Designing a nanobody against a DUF1330 domain-containing protein

The target is a DUF1330 domain-containing protein from Rhodospirillales, or possibly one domain of it: MAAYVIYNLTELVDEKAMGDYVQKFNAMFGKYDGKVLAIAPDFDVLEGDWNAERVVIIEFADMHALKRWHDADEYHPLIKLRQSAARGDMIALTGLG

The starting nanobody, numbered sequentially along its chain, is: QVQLVESGGGLVQAGGSLRLSCAASGSSIDDYVIGWYRQAPGKQREVVATSRVIGRPTYADSVKGRFTISRDNDKNTVDLQMNNLKPEDTADYYCRAIDVRDYWYGYYYWGQGTQVTVSS

Folding the sequences together gives this model.
Amino acid sequence: MAAYVIYNLTELVDEKAMGDYVQKFNAMFGKYDGKVLAIAPDFDVLEGDWNAERVVIIEFADMHALKRWHDADEYHPLIKLRQSAARGDMIALTGLG
Amino acid sequence: QVQLVESGGGLVQAGGSLRLSCAASGSSIDDYVIGWYRQAPGKQREVVATSRVIGRPTYADSVKGRFTISRDNDKNTVDLQMNNLKPEDTADYYCRAIDVRDYWYGYYYWGQGTQVTVSS
Repeated sequence: MAAYVIYNLTELVDEKAMGDYVQKFNAMFGKYDGKVLAIAPDFDVLEGDWNAERVVIIEFADMHALKRWHDADEYHPLIKLRQSAARGDMIALTGLG
Repeated sequence: QVQLVESGGGLVQAGGSLRLSCAASGSSIDDYVIGWYRQAPGKQREVVATSRVIGRPTYADSVKGRFTISRDNDKNTVDLQMNNLKPEDTADYYCRAIDVRDYWYGYYYWGQGTQVTVSS
């Protein structure tokens, strides 16, 4: 079953660090067979309070593939860089297929 | 590229009102998410309100019900109407634009700011 990362970037703190992160993410991500479905600075809040600057959605073949990326040794320093650049919340979930 | 110039800041008594304007040039605001931000002395810059292209505006909790952000596509401006001002609203106010067509989050355009002082 497909798996999804949803990243809710709530506040950009360091624009230069985020640019650096994006460049490094793009350089390494191709080997993990993920598909970036959305990188959205523009959205409509239909219900509730959704305080975000950007919403990112990434699709993987399954949860094992998703965790292979997120838990990769080479990605760990990029997690630190991303977190220094922005506040946000990231979840992983399984689709229904 | 878009260029942003803020105006409308000044000194106002608590309880008063002020309207800030973010004038864009070089590009249409139709292509941009534009937010108002503020920075008080010694504090981090924080978002106040965000104007979106496809979505409704959103507001920081501290300004909900008092501030209103609006777009004027004819004037190419994004304004912030600030009502019932409090001394805590004293800050430099900045507008920032993000191009909605830029998937990779690399293009942020800031104005130079306008100062708001709210006296008690």

All structures and outcomes here are model predictions, and none has been tested by experiment.

The first trial combines p.Arg52Tyr and p.Tyr105Met, which seem to hurt predicted binding greatly. In the parent sequence, the best design so far, CDR2 Arg52 rests against target Phe43 and hydrogen-bonds to the target backbone at Ala52, while CDR3 Tyr105 lies against target Leu9, Met18 and Arg54. The variant has no reliable pose, so neither change can be singled out.

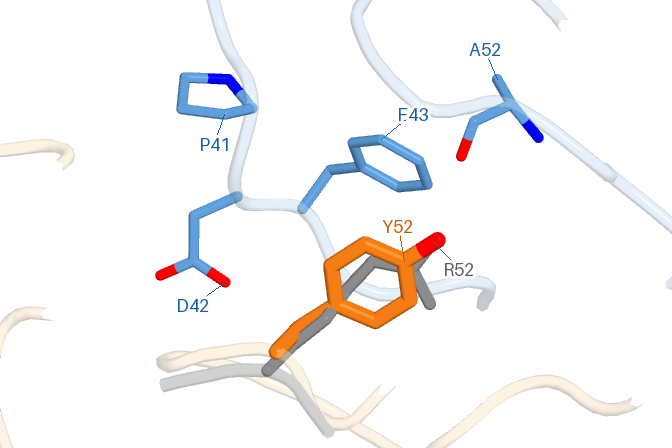
Change p.Arg52Tyr is laid onto the parent pose near target Phe43 and Ala52, with the old side chain gray, the new one orange and target residues blue. Throughout, dashed lines are the polar contacts of just the one model drawn; the text goes by what most predictions agree on, which may be fewer bonds.

Next, p.Tyr103Thr and p.Trp104Ile are evaluated in CDR3, and the predicted effect is about neutral. Trp104 contacts target Val22, Asn26 and Ile39, whereas isoleucine only grazes Val22. Position 103 stays at the fringe of target Ile39, and the salt bridge from binder Lys64 to target Asp49 disappears. The large indole appears dispensable, but the parent is kept.

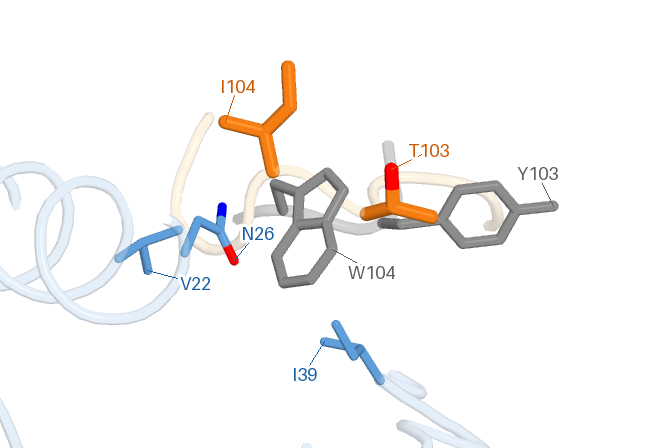
Changes p.Trp104Ile and p.Tyr103Thr are shown with target Val22, Asn26 and Ile39.

For p.Val33Met, p.Val53Lys and p.Val100Phe, the prediction is strongly affinity-reducing. All three valines meet target Asp42, Val53 through a backbone hydrogen bond, and Val33 in CDR1 also touches target Pro41. No dependable complex emerges. Longer side chains may crowd this loop of the target.

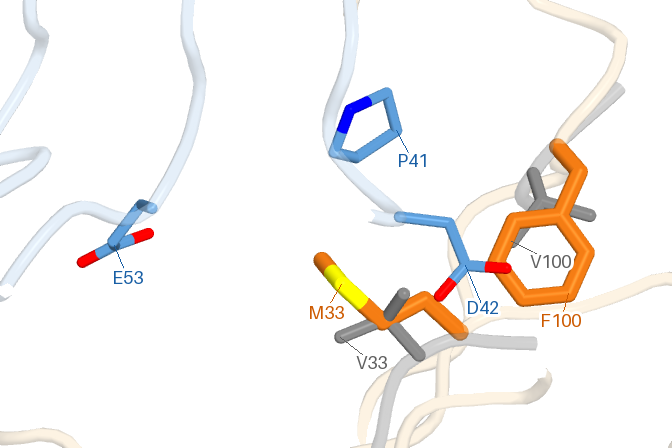
Changes p.Val33Met and p.Val100Phe are shown with target Pro41, Asp42 and Glu53.

The pair p.Val33Ile and p.Arg56Asp seems to weaken modelled binding severely, leaving the pose uncertain. Isoleucine adds only a little bulk beside target Pro41 and Asp42. The charge reversal is the likelier problem, since CDR2 Arg56 forms a salt bridge with target Asp44, which an aspartate would repel.

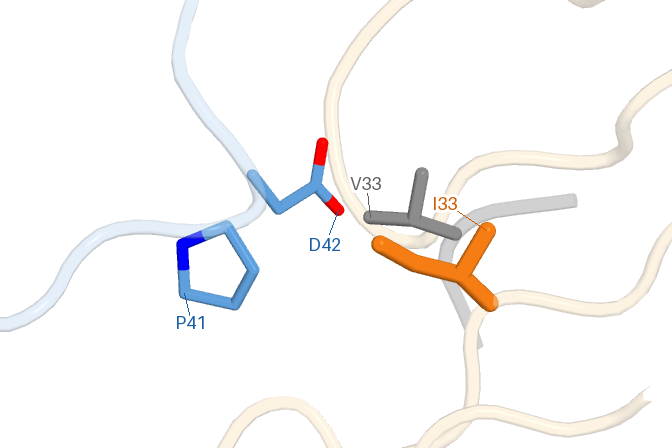
Change p.Val33Ile is shown with target Pro41 and Asp42.

When p.Gly55Asp, p.Ile98Leu and p.Tyr108Phe are evaluated, the computed call is very unfavorable. Ile98 lies against target Pro41, and Tyr108 against target Leu12 and Glu15; both replacements are conservative. Gly55 skims target Asp42, Phe43 and Asp44, where an added carboxylate could bring crowding and repulsion. Without a credible pose, this remains an inference.

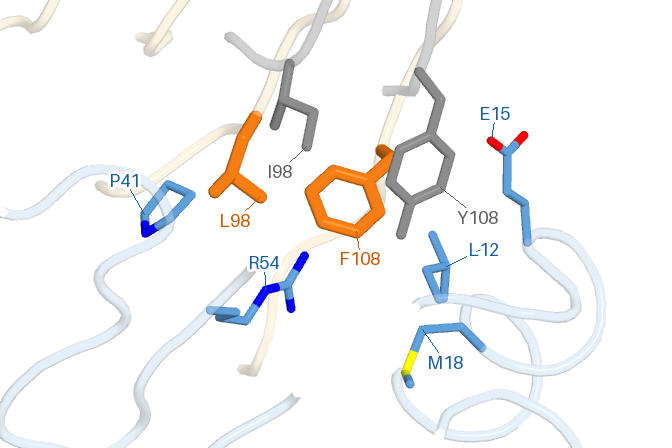
Changes p.Tyr108Phe and p.Ile98Leu are shown with target Leu12, Glu15 and Pro41.

The prediction for p.Arg56Asn with p.Arg96Lys is affinity-reducing. Asn56 keeps the backbone hydrogen bond to target Asp44 but cannot form the salt bridge. In CDR3, Lys96 preserves the arginine's salt bridge to target Glu53. The missing charge at 56 is therefore the more plausible cause.

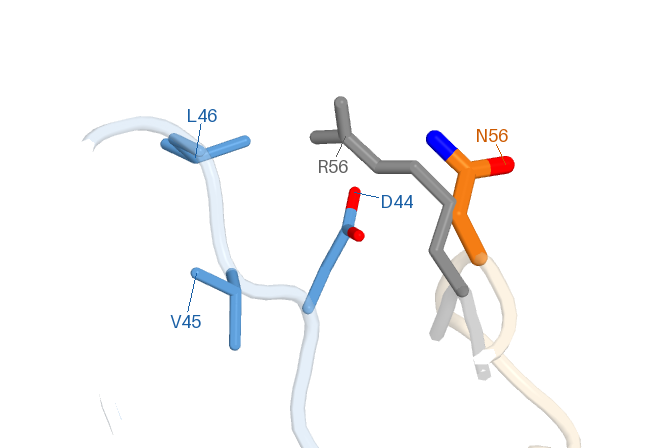
Change p.Arg56Asn is shown with target Asp44, Val45 and Leu46.

Together, p.Arg52Lys and p.Tyr105Lys seem to hurt predicted binding. Lys52 hydrogen-bonds to the backbone of target Phe43 in place of the arginine's contacts. Lys105 makes no lasting contact, and its charge is a poor match for target Leu9, Met18 and Arg54. Binder Val53 gains contact with target Asp42, but binder Trp104 leaves target Val22 and the Lys64 salt bridge is lost.

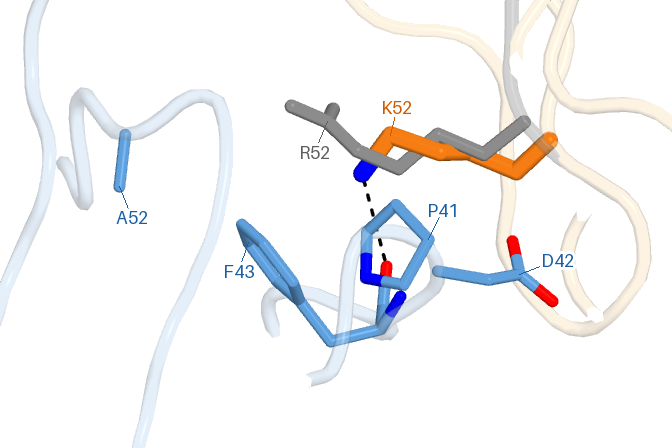
Change p.Arg52Lys is shown with target Asp42, Phe43 and Ala52.

The combination of p.Tyr103Thr and p.Trp104Ser is evaluated, and the predicted call is favorable. Ser104 only brushes target Gly19 and Val22, but Thr103 settles against target Ile39, and binder Asp102 gains a salt bridge and a backbone hydrogen bond to target Arg54. This variant differs from the second trial's only in having serine for isoleucine, which suggests that a small polar residue at 104 lets the loop seat better. Both changes enter the parent sequence.

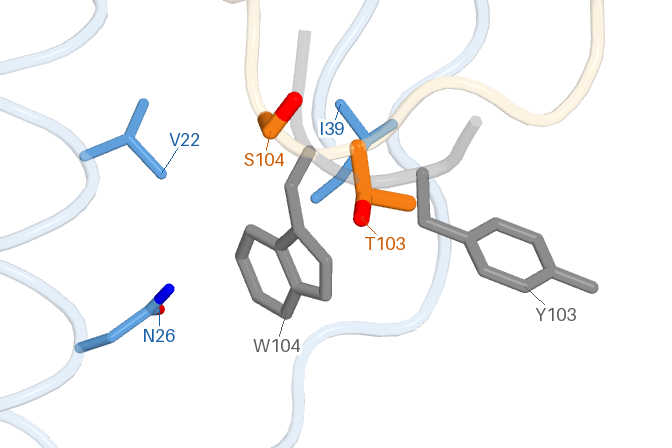
Changes p.Trp104Ser and p.Tyr103Thr are shown with target Val22, Asn26 and Ile39.

For p.Gly55Trp with p.Arg56Asp, the model indicates a large loss of affinity. It cannot place the variant with confidence. Tryptophan puts a bulky ring where glycine skirts target Asp42 to Asp44, and aspartate again replaces the positive partner of target Asp44. Either could disrupt CDR2.

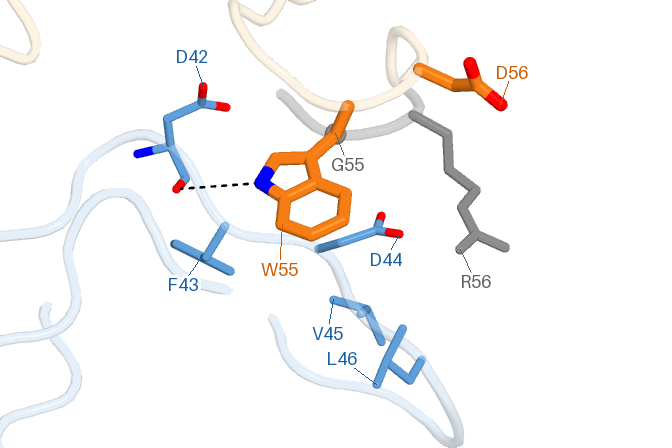
Changes p.Gly55Trp and p.Arg56Asp are shown with target Asp42, Phe43 and Asp44.

The p.Val100Thr and p.Tyr108Ser changes seem to lower predicted affinity. Thr100, similar in shape to valine, still meets target Asp42. Ser108 hydrogen-bonds to target Glu15 but gives up the tyrosine's packing against target Leu12 and Glu15 and its hydrogen bond to target Arg54. Binder Thr103 also leaves target Ile39. A new salt bridge from binder Arg96 to target Glu15 apparently does not compensate.

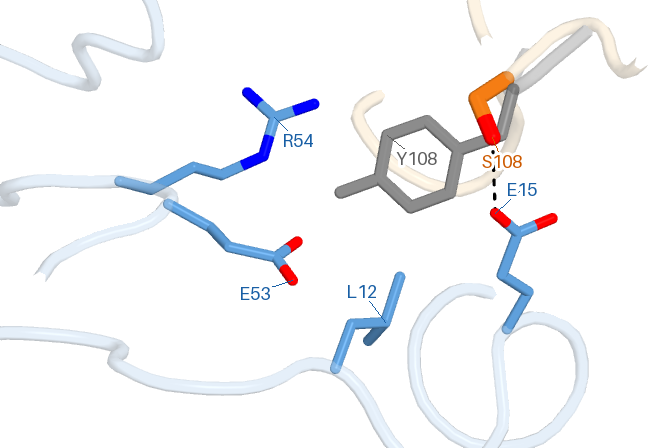
Change p.Tyr108Ser is shown with target Leu12, Glu15 and Arg54.

Evaluation of p.Gly55Glu, p.Val100Ile and p.Asp102Gly gives a strongly unfavorable prediction. No trustworthy pose is found. Glutamate brings negative charge toward target Asp42 and Asp44, isoleucine enlarges a residue already touching Asp42, and glycine removes the carboxylate paired with target Arg54.

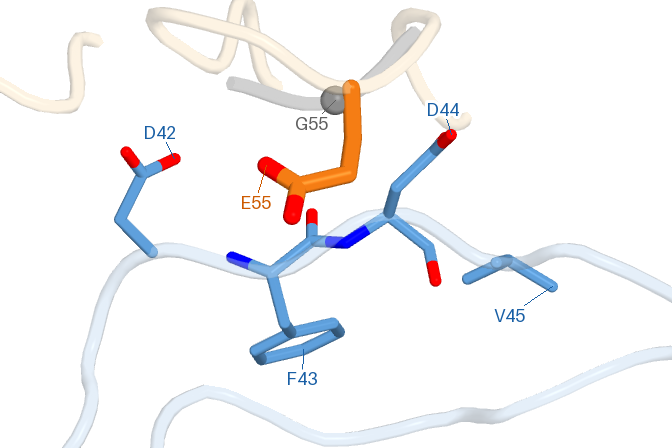
Change p.Gly55Glu is laid onto the parent pose near target Asp42, Phe43 and Asp44.

The pair p.Arg96Tyr and p.Tyr105Phe is predicted to be sharply affinity-reducing. Tyr96 loses the salt bridge to target Glu53 and finds no stable replacement. Phe105 retains the tyrosine's contacts with target Leu9, Met18, Val22 and Arg54, and adds target Ile39 and Val56. Elsewhere, binder Arg52 reaches target Asp42, while binder Thr103 and Tyr108 lose packing. The contacts point toward position 96 as the cause.

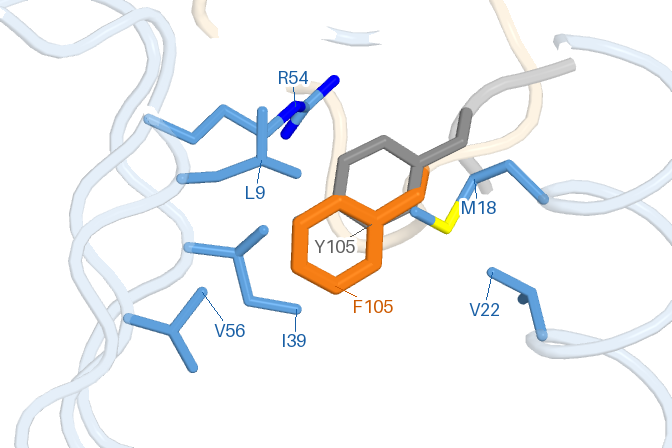
Change p.Tyr105Phe is shown with target Leu9, Met18, Val22, Ile39, Arg54 and Val56.

Combining p.Arg52Ala, p.Ile54Val and p.Tyr108Asn seems to damage modelled binding badly. Each shortens an interface side chain: Arg52 and Ile54 lie against target Phe43, and Tyr108 against target Leu12 and Glu15. The pose becomes unreliable, perhaps because packing is withdrawn from two regions at once.

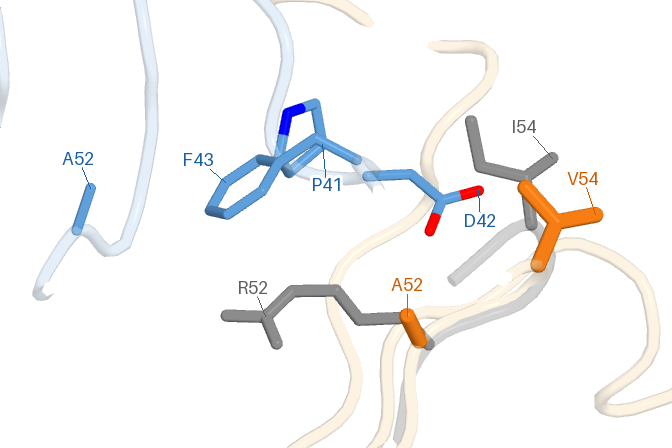
Changes p.Ile54Val and p.Arg52Ala are laid onto the parent pose near target Asp42, Phe43 and Ala52.

Two arginines, p.Ile98Arg and p.Tyr108Arg, are evaluated, and the computed call is highly unfavorable. Arg98 trades nonpolar contact with target Pro41 for hydrogen bonds to the target backbone at Pro41 and Glu53. Arg108 forms a salt bridge with target Glu15 but drops the hydrogen bond to target Arg54, which also loses its salt bridge to binder Asp102. The many new polar contacts do not explain the result; the cost of burying charged groups may outweigh them.

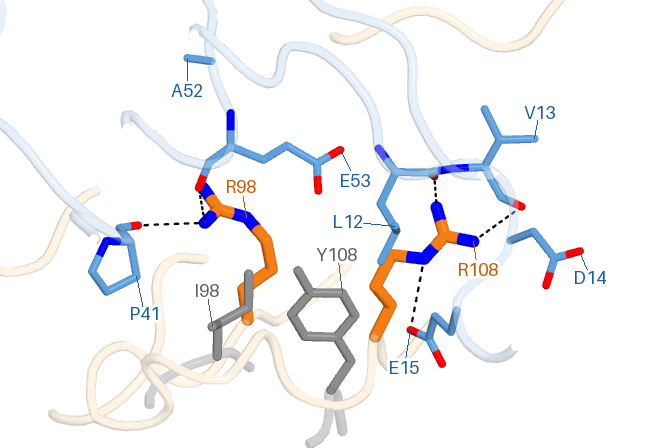
Changes p.Tyr108Arg and p.Ile98Arg are shown with target Leu12, Glu15, Pro41 and Glu53.

For p.Ile54Asp, p.Asp99Asn and p.Asp102Ser, the prediction is a steep fall in affinity, with no well-defined complex. Ile54 offers a nonpolar surface to target Asp42 and Phe43, a poor setting for a carboxylate. Ser102 cannot form a salt bridge with target Arg54. Asp99 has only marginal contact with target Pro41 to lose.

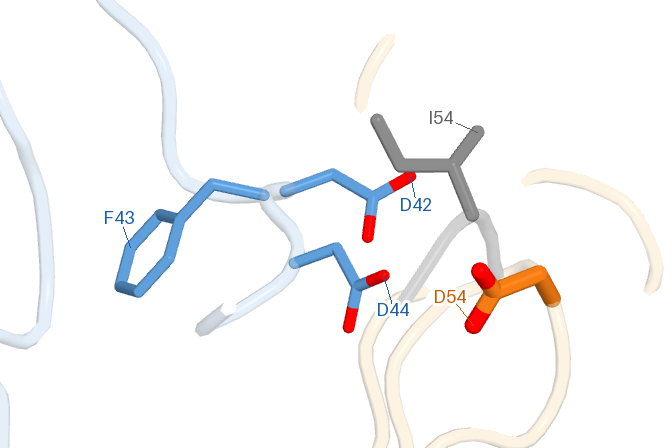
Change p.Ile54Asp is laid onto the parent pose near target Asp42, Phe43 and Asp44.

The p.Asp102Glu and p.Thr103Tyr changes seem to hurt predicted binding considerably. The restored Tyr103 still contacts target Ile39, but Glu102 scarcely reaches target Arg54, losing both the salt bridge and the backbone hydrogen bond. Because the charge is unchanged, the pairing probably depends on side-chain length or on the loop's shape.

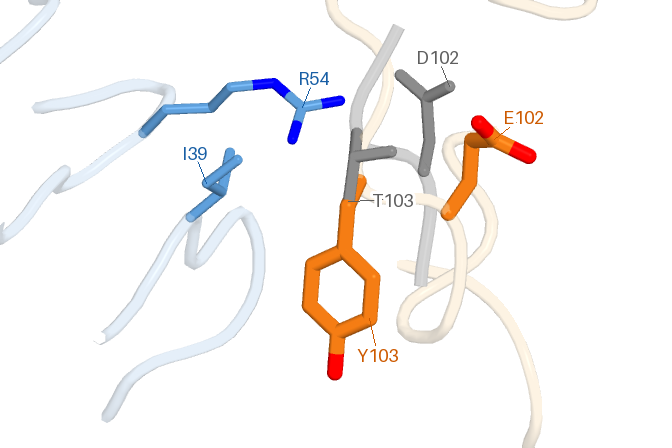
Changes p.Asp102Glu and p.Thr103Tyr are shown with target Ile39 and Arg54.

When p.Pro57Ala, p.Tyr105Phe and p.Tyr107Gly are evaluated, the predicted call is favorable. Positions 57 and 107 make no persistent target contact before or after. Phe105 keeps the tyrosine's neighbors and adds target Ile39, and a ring without a hydroxyl plausibly suits this mostly nonpolar patch. Its tolerance here supports blaming p.Arg96Tyr earlier, although the gain cannot be assigned to one change. All three pass into the parent sequence.

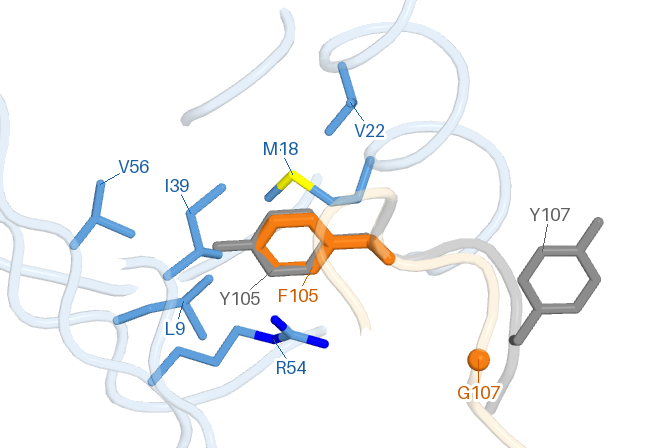
Changes p.Tyr105Phe and p.Tyr107Gly are shown with target Leu9, Met18, Val22 and Ile39.

The prediction for p.Ile98Val with p.Gly106Thr is affinity-enhancing. Val98 maintains contact with target Pro41, and position 106 remains without a regular partner. Binder Val33 loses target Pro41, and binder Phe105 loses target Ile39. The contacts do not account for the improvement, though threonine may stiffen CDR3. Both changes are carried forward.

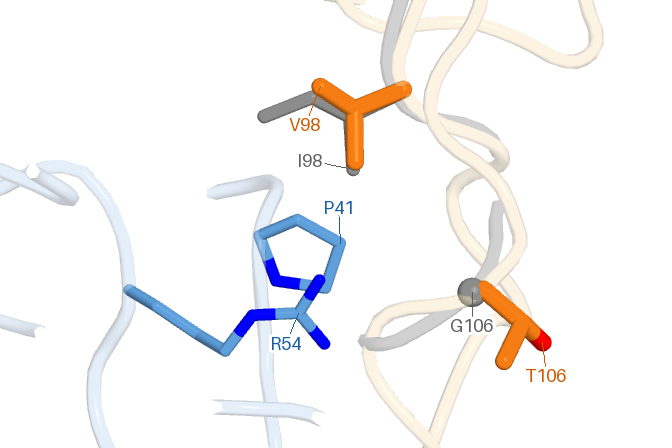
Changes p.Ile98Val and p.Gly106Thr are shown with target Pro41 and Arg54.

The set p.Arg52Val, p.Arg96Ser and p.Phe105Asp seems to weaken predicted binding drastically, and the model settles on no convincing pose. It shortens the side chain against target Phe43, removes the positive partner of target Glu53, and puts a charge where the ring meets target Leu9, Leu12, Met18 and Val22.

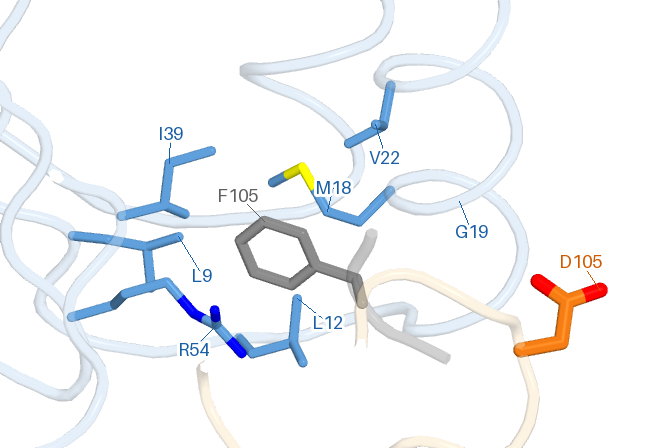
Change p.Phe105Asp is laid onto the parent pose near target Leu9, Leu12, Met18 and Val22.

The best design overall carries p.Pro57Ala, p.Ile98Val, p.Tyr103Thr, p.Trp104Ser, p.Tyr105Phe, p.Gly106Thr and p.Tyr107Gly. It is predicted to be far better than the start, with a confidently modelled interface, and its sequence is: QVQLVESGGGLVQAGGSLRLSCAASGSSIDDYVIGWYRQAPGKQREVVATSRVIGRATYADSVKGRFTISRDNDKNTVDLQMNNLKPEDTADYYCRAVDVRDTSFTGYYWGQGTQVTVSS

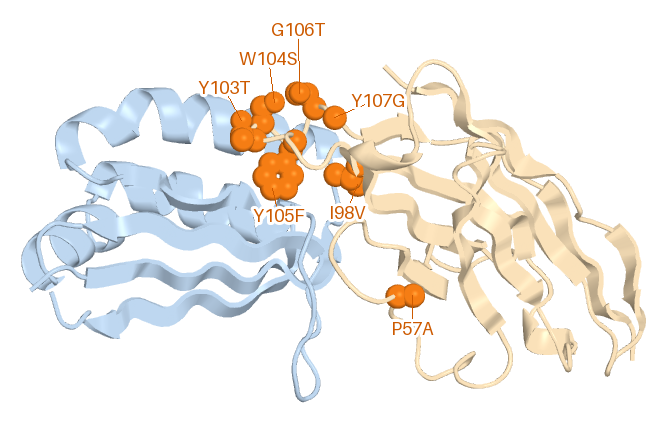
The final complex is shown with the target pale blue, the binder pale orange and side chains that differ from the start as orange spheres.

Along the target loop from Pro41 to Val45, the predictions favor a close fit: backbone hydrogen bonds from binder Val53, Ile54 and Arg56, packing from binder Arg52 and Ile54 against target Phe43, compact valines at binder positions 33, 98 and 100, and glycine at 55. They favor complementary charges, with binder Arg56 facing target Asp44, binder Arg96 facing target Glu53, and binder Asp102 facing target Arg54, flanked by small residues at 103 and 104. The target patch of Leu9, Leu12, Met18 and Val22 suits an aromatic ring at binder position 105. Beside it, binder Tyr108 combines packing with a hydrogen bond to target Arg54, and framework Trp110 hydrogen-bonds to target Glu15.

The predictions disfavor acidic or bulky additions beside target Asp42 and Asp44, charged residues at binder positions 98 and 105, replacing binder Tyr108, and breaking the salt bridges to target Asp44, Glu53 or Arg54. Since every trial combines changes, these preferences are inferred from recurring patterns.